User: The target is a response regulator from Mailhella.

Target sequence: MEALVITPRPDFWDALRPAFAAHEASLRCVPTLEEGYALLRTSRFDLALLDLDVDTDALRKAAIGVLSINAMVNMASVCGMGEEKFHSAMEGLGLIMDLPRTPDEADIGRLLEALRVIMG

Starting nanobody, numbered sequentially along the chain: QVQLVESGGGLVQAGGSLRLSCAVSGRYSSLSGMGWFRQAPGKEREFVAGIFLSVGITYVADSAKGRFTISRDNAKNSVYLQMDSLKPEDTALYYCAAAERLYSGLLSRPRGYDYWGQGTQVTVSS

Predicted structure:
């Protein structure tokens, strides 16, 4: 299982690599949407993680961009907007969940378990 | 609740075209995605095409890419499958499916969908 992480903070995600490995997953970080889109066009990922420091409109547009390249890639956001706001703002785009802004190992485990159920 | 009714199937010669329709009754606005699947005798149900209804983003399986097009008409609560350049291997029972919350990773998977039609037969003769 391989995740693409679009993030301005790769060191933060590097610290979470053991949590990913515990679920037999690896991750690849890129700093921008453009680089993320380019990799999605040429490589296969099971998950696209949108760790963007943007408002909900821009996040929604980013998710639409991912779907336009590969409508079958799983997605999650990292905004900490809460269940109600996430549901209303991101409904209909196929995202699995929204993680807290500083996800911990338990949050990663919850995400990857949900992903494994989806992929099963 | 939602009910799906497929139509437009039939017998067609290889190289011909058909347009399948899927009419949704009930709460169309509650749906986030729809798809077309097919099942030939003795085979498992196979994904053909899918669409995210609000944004109109589509995906067509490799076996049908370039030949089939999925589209929607939200005003008519309907989804369509335009099938061109039909081949005998396209012979199958075609199902429309719909989901209230379609995850993108389940777009091609039957278990991603909550509602199913009864199917419409497509038979392509040589």
């Amino acid at each position: 299982m391989e995740a693409l992480v679009i993030t301005p903070r790769p060191d933060f995600w590097d610290a979470l690599r053991p949590a990913f490995a515990a679920h037999e997953a690896s991750l690849r970080c890129v700093p921008t949407l453009e680089e993320g889109y380019a990799l999605l066009r040429t490589s296969r990922f099971d998950l696209a993680l949108l760790d963007l420091d943007v408002d909900t409109d821009a996040l929604r547009k980013a998710a639409i961009g991912v779907l336009s390249i590969n409508a079958m890639v799983n997605m999650a956001s990292v905004c900490g907007m809460g269940e109600e706001k996430f549901h209303s703002a991101m409904e209909g785009l196929g995202l699995i969940m929204d993680l807290p802004r500083t996800p911990d190992e338990a949050d990663i485990g919850r995400l990857l378990e949900a992903l494994r159920v989806i992929m099963g | 609740q939602v009910q799906l009714v497929e139509s437009g199937g039939g017998l067609v010669q290889a190289g011909g075209s058909l347009r399948l329709s899927c009419a949704v009754s009930g709460r169309y606005s509650s749906l986030s995605g729809m798809g077309w699947f097919r099942q030939a005798p003795g085979k498992e149900r196979e994904f053909v095409a899918g669409i995210f209804l609000s944004v109109g983003i589509t995906y067509v399986a490799d076996s049908a890419k370039g030949r089939f097009t999925i589209s929607r008409d939200n005003a008519k609560n309907s989804v369509y499958l335009q099938m061109d350049s039909l081949k005998p291997e396209d012979t199958a029972l075609y199902y429309c499916a719909a989901a209230e919350r379609l995850y993108s990773g389940l777009l091609s998977r039957p278990r991603g969908y909550d509602y199913w039609g009864q199917g419409t037969q497509v038979t392509v003769s040589s």

Reply: All structures and effects on binding here are computed predictions, not measurements.

User: The first trial is Gly105Ser in the binder's CDR3, where the glycine backbone hydrogen-bonds to target Asn74. Is it a downgrade from the starting design?

Reply: Yes, a large predicted downgrade, so the starting design remains the incumbent. Serine keeps that bond and adds another to Asn74. Other contacts appear too, but binder Arg101 lets go of target His87, and binder Ser104 loses its backbone bond to target Gly94. In this setting, the added side chain probably shifts how the loop sits.

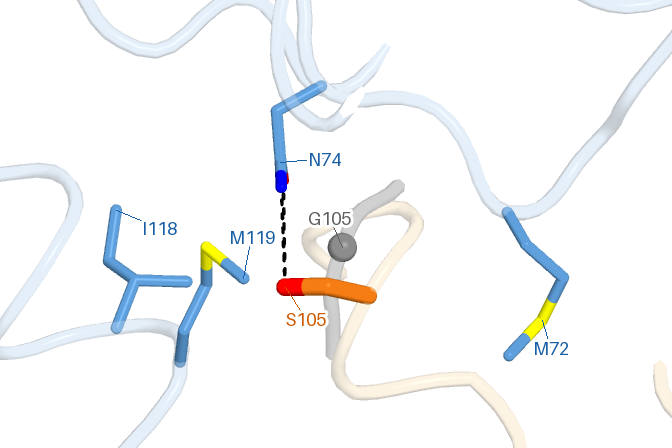
Gly105Ser, with the old residue gray, the new one orange, and target Met72, Asn74, Ile118 and Met119 blue. Dashes in these pictures mark polar contacts in a single prediction; the text follows the consensus of the predictions, so the two can differ.

User: Binder Ile57, in CDR2, rests against target Leu67. Does Ile57Leu make the binder stickier?

Reply: No, it is predicted to be less sticky. Leucine reaches target Ile64 as well as Leu67, but CDR3 loses packing against target His87, Met72 and Ile118. Both side chains are hydrophobic, so the different branching may be unsettling the fit.

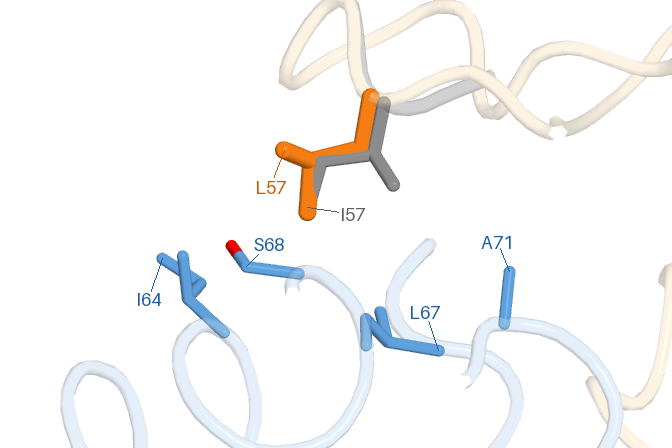
Ile57Leu with target Ile64, Leu67, Ser68 and Ala71.

User: Binder Thr58, also in CDR2, only grazes target Ala71. How does Thr58Val bind compared with the incumbent?

Reply: About equally in the predictions, and it is not carried forward. Valine stays just as peripheral, which may be why the hydroxyl is dispensable, although binder Arg101 loses its hydrogen bond to target His87.

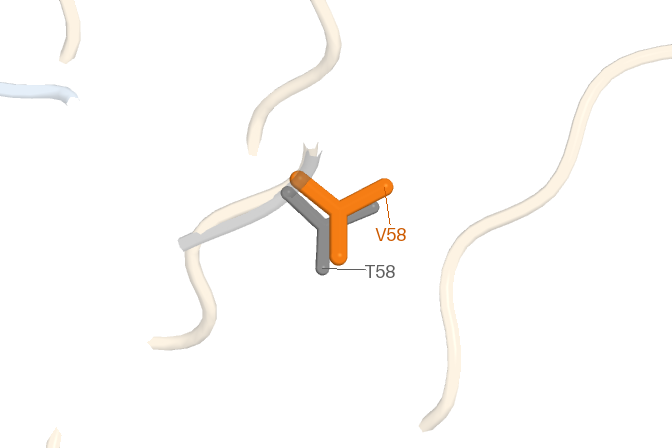
Thr58Val, with no target residue near enough to draw.

User: Binder Leu102, in CDR3, brushes target Gly94. Leu102Asp would impair recognition: true?

Reply: True, predicted recognition suffers. Aspartate merely skims target Gly92, Leu93 and Gly94. The loop gains packing against target Met119 but loses some against His87 and Ala71. A charge with no partner may be costly here.

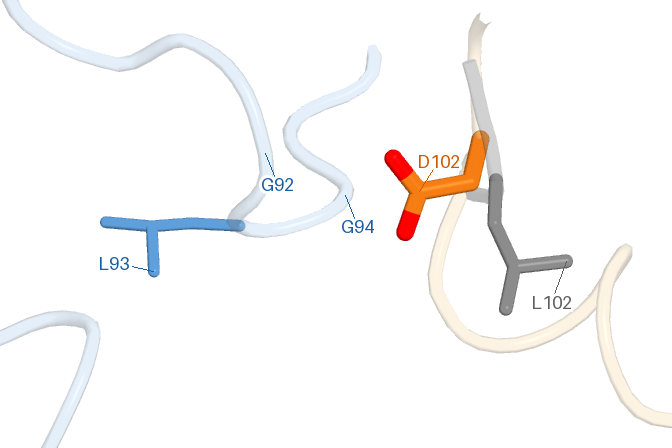
Leu102Asp with target Gly92, Leu93 and Gly94.

User: Next come Gly105Phe and Arg111Lys together in CDR3. Gly105 has its backbone bond to target Asn74, while Arg111 lies against target Ile118 and hydrogen-bonds to the backbones of Val117 and Ile118. Would you keep or drop the pair?

Reply: Drop it; predicted binding suffers badly. Phenylalanine contacts target Asn74, Ile118 and Met119 but lacks the backbone bond, and lysine retains only the bond to Ile118. The lost hydrogen bonds may matter, but neither substitution can be singled out.

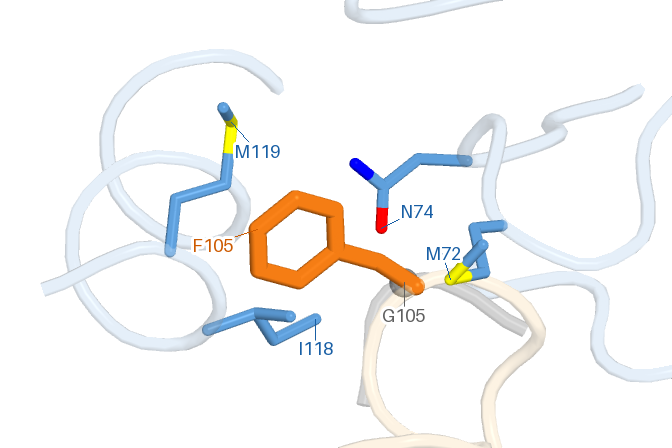
Gly105Phe with target Met72, Asn74, Ile118 and Met119.

User: Binder Ser54, in CDR2, scarcely reaches target Arg60 and Gly92. Is Ser54Lys better, worse or a tie?

Reply: Better in the predictions, and it becomes the incumbent. Lysine settles against target Gly92, though binder Ser104 loses its packing with target Met72. The longer reach probably helps, and a positive charge may suit the neighboring target Glu91.

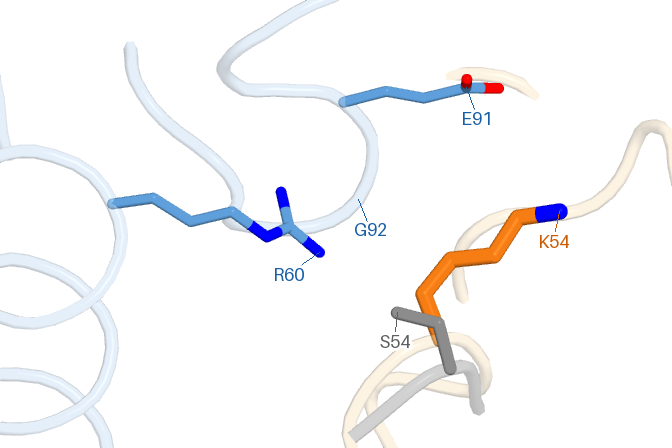
Ser54Lys with target Arg60, Glu91 and Gly92.

User: Binder Tyr103, in CDR3, lies against target Leu95, Ile96 and Ile118. Should Tyr103Val count as a downgrade?

Reply: No, it is a predicted upgrade and joins Lys54 in the incumbent. Valine only grazes those residues and target Asn74 and Gly94, so the contacts do not explain the gain. Perhaps the loop accommodates a smaller side chain more easily.

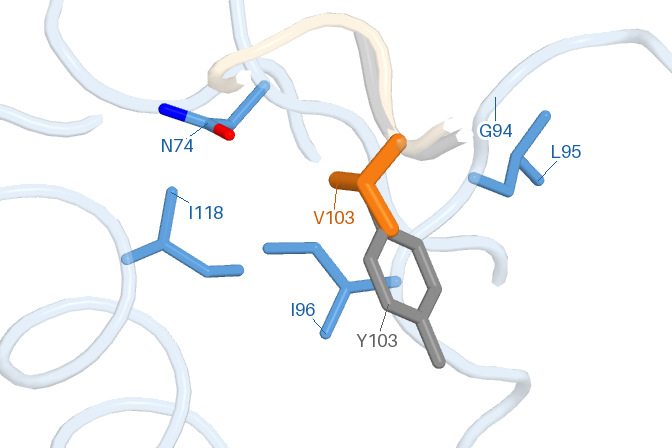
Tyr103Val with target Asn74, Gly94, Leu95, Ile96 and Ile118.

User: In CDR3, Arg101 now just brushes target His87, and Ser108 sits against target Met72. Do Arg101Lys and Ser108Phe together make the binder stickier?

Reply: No, it is predicted to be far less sticky. Lysine still brushes His87 and phenylalanine still meets Met72, so the contacts reveal neither the cause nor which substitution is responsible.

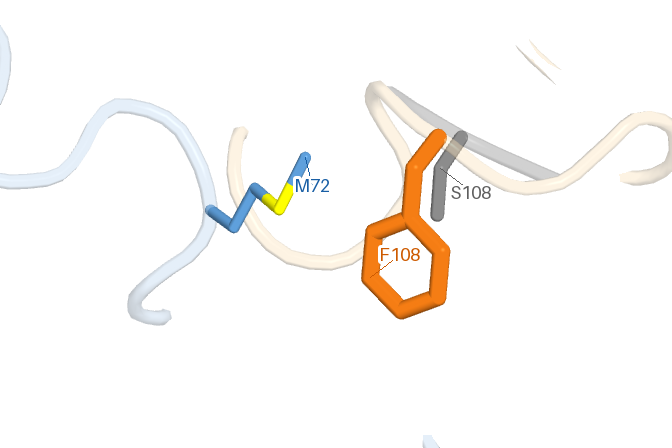
Ser108Phe with target Met72.

User: Gly105Ser returns, now alongside binder Lys54 and Val103, where the glycine still bonds to target Asn74. How does it bind compared with the incumbent?

Reply: Much more weakly, as modelled. Serine again adds a bond to Asn74, and binder Val103 gains packing with target Ile118. However, binder Ser104 loses a bond to target Gly94, and binder Tyr59 and Leu107 come away from target Ala71. The local gain again seems to disturb neighboring contacts.

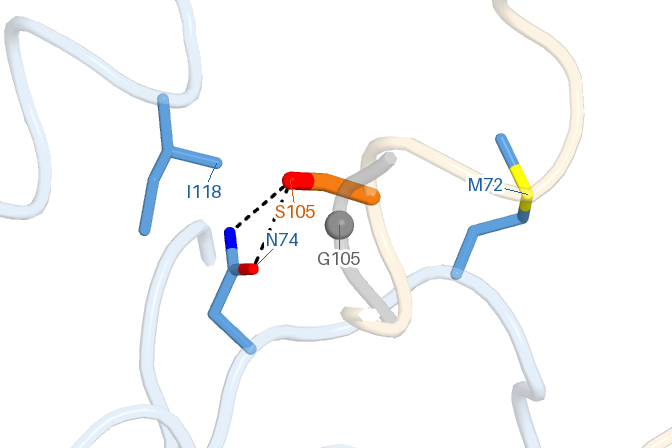
Gly105Ser with target Met72, Asn74 and Ile118.

User: Ser108Phe alone replaces the binder serine resting on target Met72. Is it true that this impairs recognition?

Reply: True, predicted recognition drops sharply, even without Arg101Lys. The ring meets Met72, but binder Leu107 no longer does, and binder Ser104 loses a bond to target Gly94. Aromatic rings often suit methionine, yet this one may crowd the loop as it currently sits.

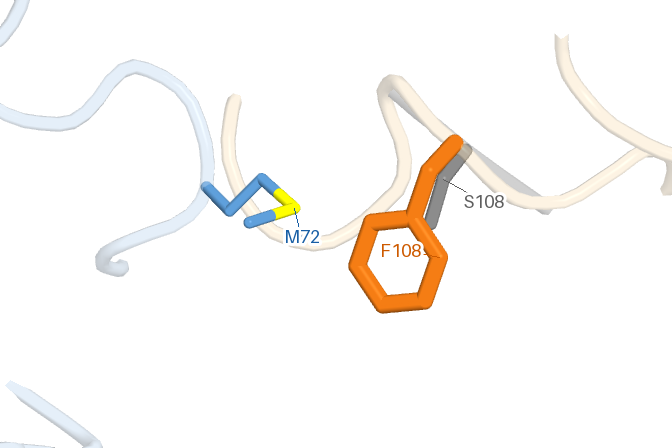
Ser108Phe beside target Met72.

User: Leu102Phe replaces the binder leucine that skims target Gly94. Keep it or drop it?

Reply: Either way; predicted binding hardly shifts, and the incumbent stays. Phenylalanine also just skims Gly94, while binder Phe52 gains contact with target Ala71 and Leu93. Another hydrophobic residue seems acceptable here.

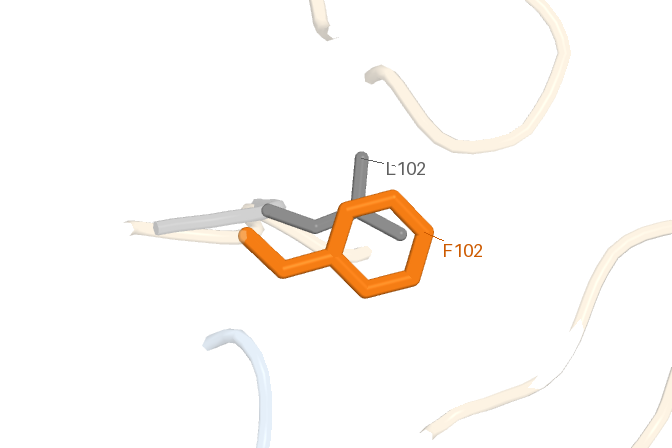
Leu102Phe, with no target residue close enough to show.

User: This trial combines Gly105Ser and Ser108Phe, where the glycine bonds to target Asn74 and the serine touches target Met72. Better, worse or tie?

Reply: Better in the predictions, and both enter the incumbent, although each alone is far worse on the same background. Ser105 makes both bonds to Asn74 and now also touches target Met72 and forms a backbone-to-backbone bond with target Ala71. Phe108 covers Ala71 and Met72. Among other shifts, binder Tyr59 leaves Met72 and bonds to the backbone of target Leu67. The pair probably allows a loop arrangement that neither substitution supports alone.

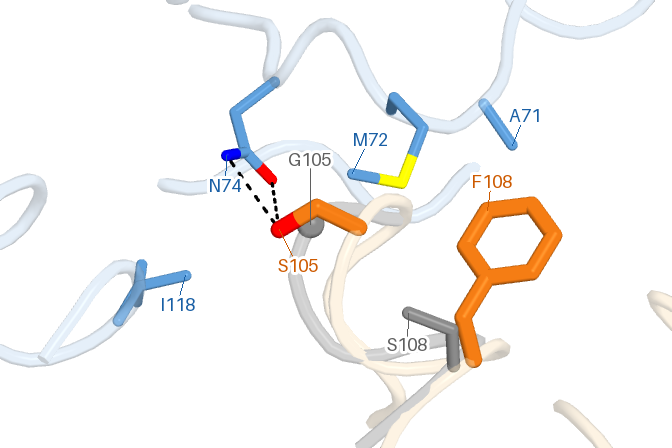
Gly105Ser and Ser108Phe with target Ala71, Met72, Asn74 and Ile118.

User: Binder Val55, in CDR2, nestles against target Ile64 and Leu93. Is Val55Gly a downgrade?

Reply: Yes, a severe predicted downgrade. The modelled placement is too uncertain for new contacts to be described. Glycine plausibly removes a hydrophobic anchor and loosens the loop.

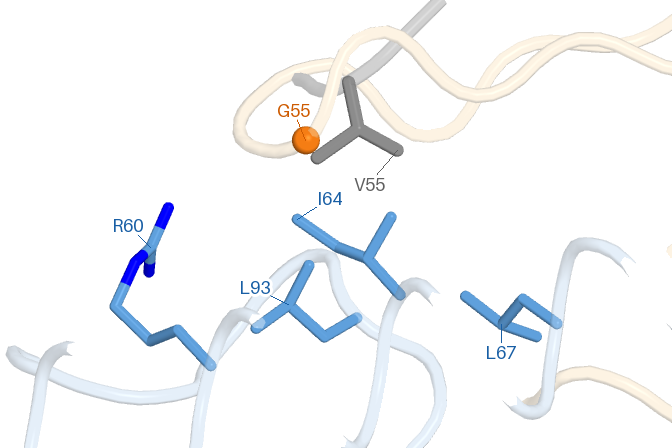
Val55Gly with target Arg60, Ile64, Leu67 and Leu93.

User: Binder Ser32, in CDR1, has only glancing contact with target Gly92. Does Ser32Gly make the binder stickier?

Reply: No, it is predicted to be about equally sticky, so serine stays. Glycine has the same faint contact, suggesting that this side chain contributes little.

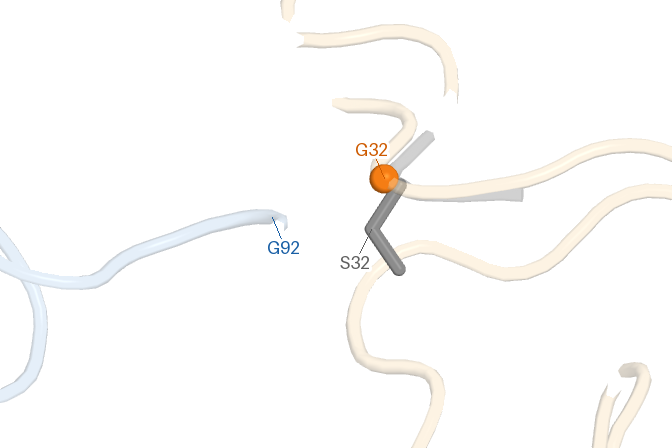
Ser32Gly with target Gly92.

User: Binder Tyr59, in CDR2, now hydrogen-bonds to the backbones of target Leu67, Asn70 and Ala71 and leans on the latter two. How does Tyr59Ile bind compared with the incumbent?

Reply: Far more weakly, by prediction. Isoleucine retains only the packing with Ala71. Binder Ser104 also loses hold of Ala71, and binder Ile57 of target Ser68. Lacking tyrosine's reach and hydroxyl, isoleucine probably cannot sustain this network.

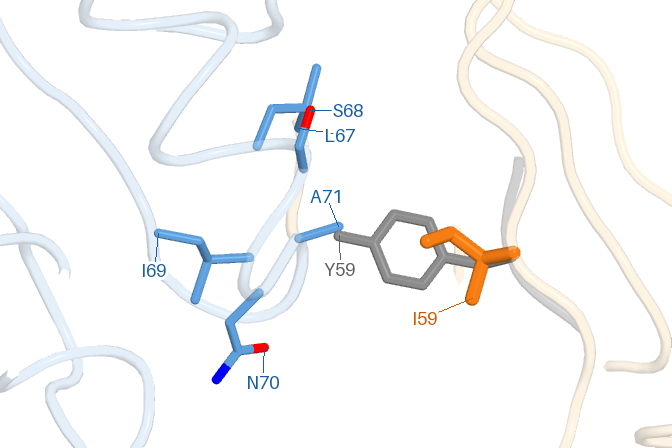
Tyr59Ile with target Leu67, Ser68, Ile69, Asn70 and Ala71.

User: Binder Leu102 still only brushes target Gly94. Leu102Arg would impair recognition: true?

Reply: True, predicted recognition is greatly impaired. Arginine remains marginal to Gly94, while binder Tyr59 loses target Asn70 and binder Ile57 loses target Ser68. Since aspartate also hurts and phenylalanine is tolerated, a hydrophobic residue here may support the binder's own loop shape.

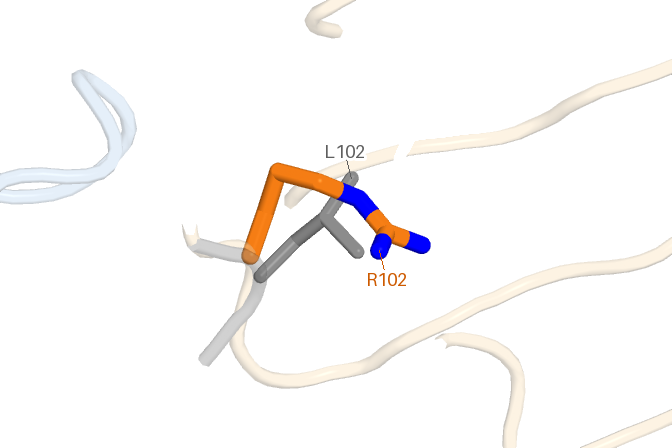
Leu102Arg, with no target residue within drawing range.

User: Which design is best overall?

Reply: The incumbent carrying Ser54Lys, Tyr103Val, Gly105Ser and Ser108Phe. It is predicted to bind far better than the start, with a confidently modelled interface.

Final sequence: QVQLVESGGGLVQAGGSLRLSCAVSGRYSSLSGMGWFRQAPGKEREFVAGIFLKVGITYVADSAKGRFTISRDNAKNSVYLQMDSLKPEDTALYYCAAAERLVSSLLFRPRGYDYWGQGTQVTVSS

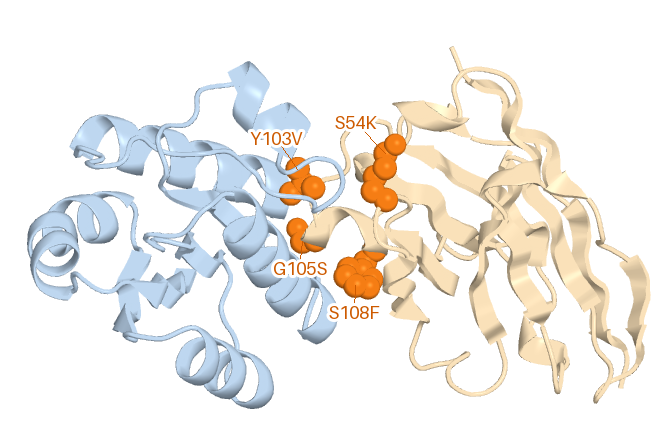
The final complex, with the target pale blue, the binder pale orange and the substituted side chains as orange spheres.

User: What does this target want from a binder?

Reply: The predictions favor hydrophobic packing combined with hydrogen bonds to the target's backbone. In CDR2, that means nonpolar Phe52, Val55 and Ile57 over target Ile64, Leu67 and Leu93, with Tyr59 bonding to Leu67, Asn70 and Ala71. They also favor lysine at binder position 54, which forms a salt bridge with target Glu91 in the final model.

In CDR3, they favor a hydrophobic residue at 102, compact valine at 103, and Ser105 paired with Phe108 against target Ala71, Met72 and Asn74. Binder Ser104 bridges that stretch and target Gly94. Near the target's C-terminus, binder Val103 and Leu106 meet target Ile118, while binder Arg109 and Arg111 bond to the backbone.

The predictions disfavor glycine at binder position 55, leucine at 57, isoleucine at 59, either charge at 102, Phe105 combined with Lys111, and Ser105 or Phe108 without the other.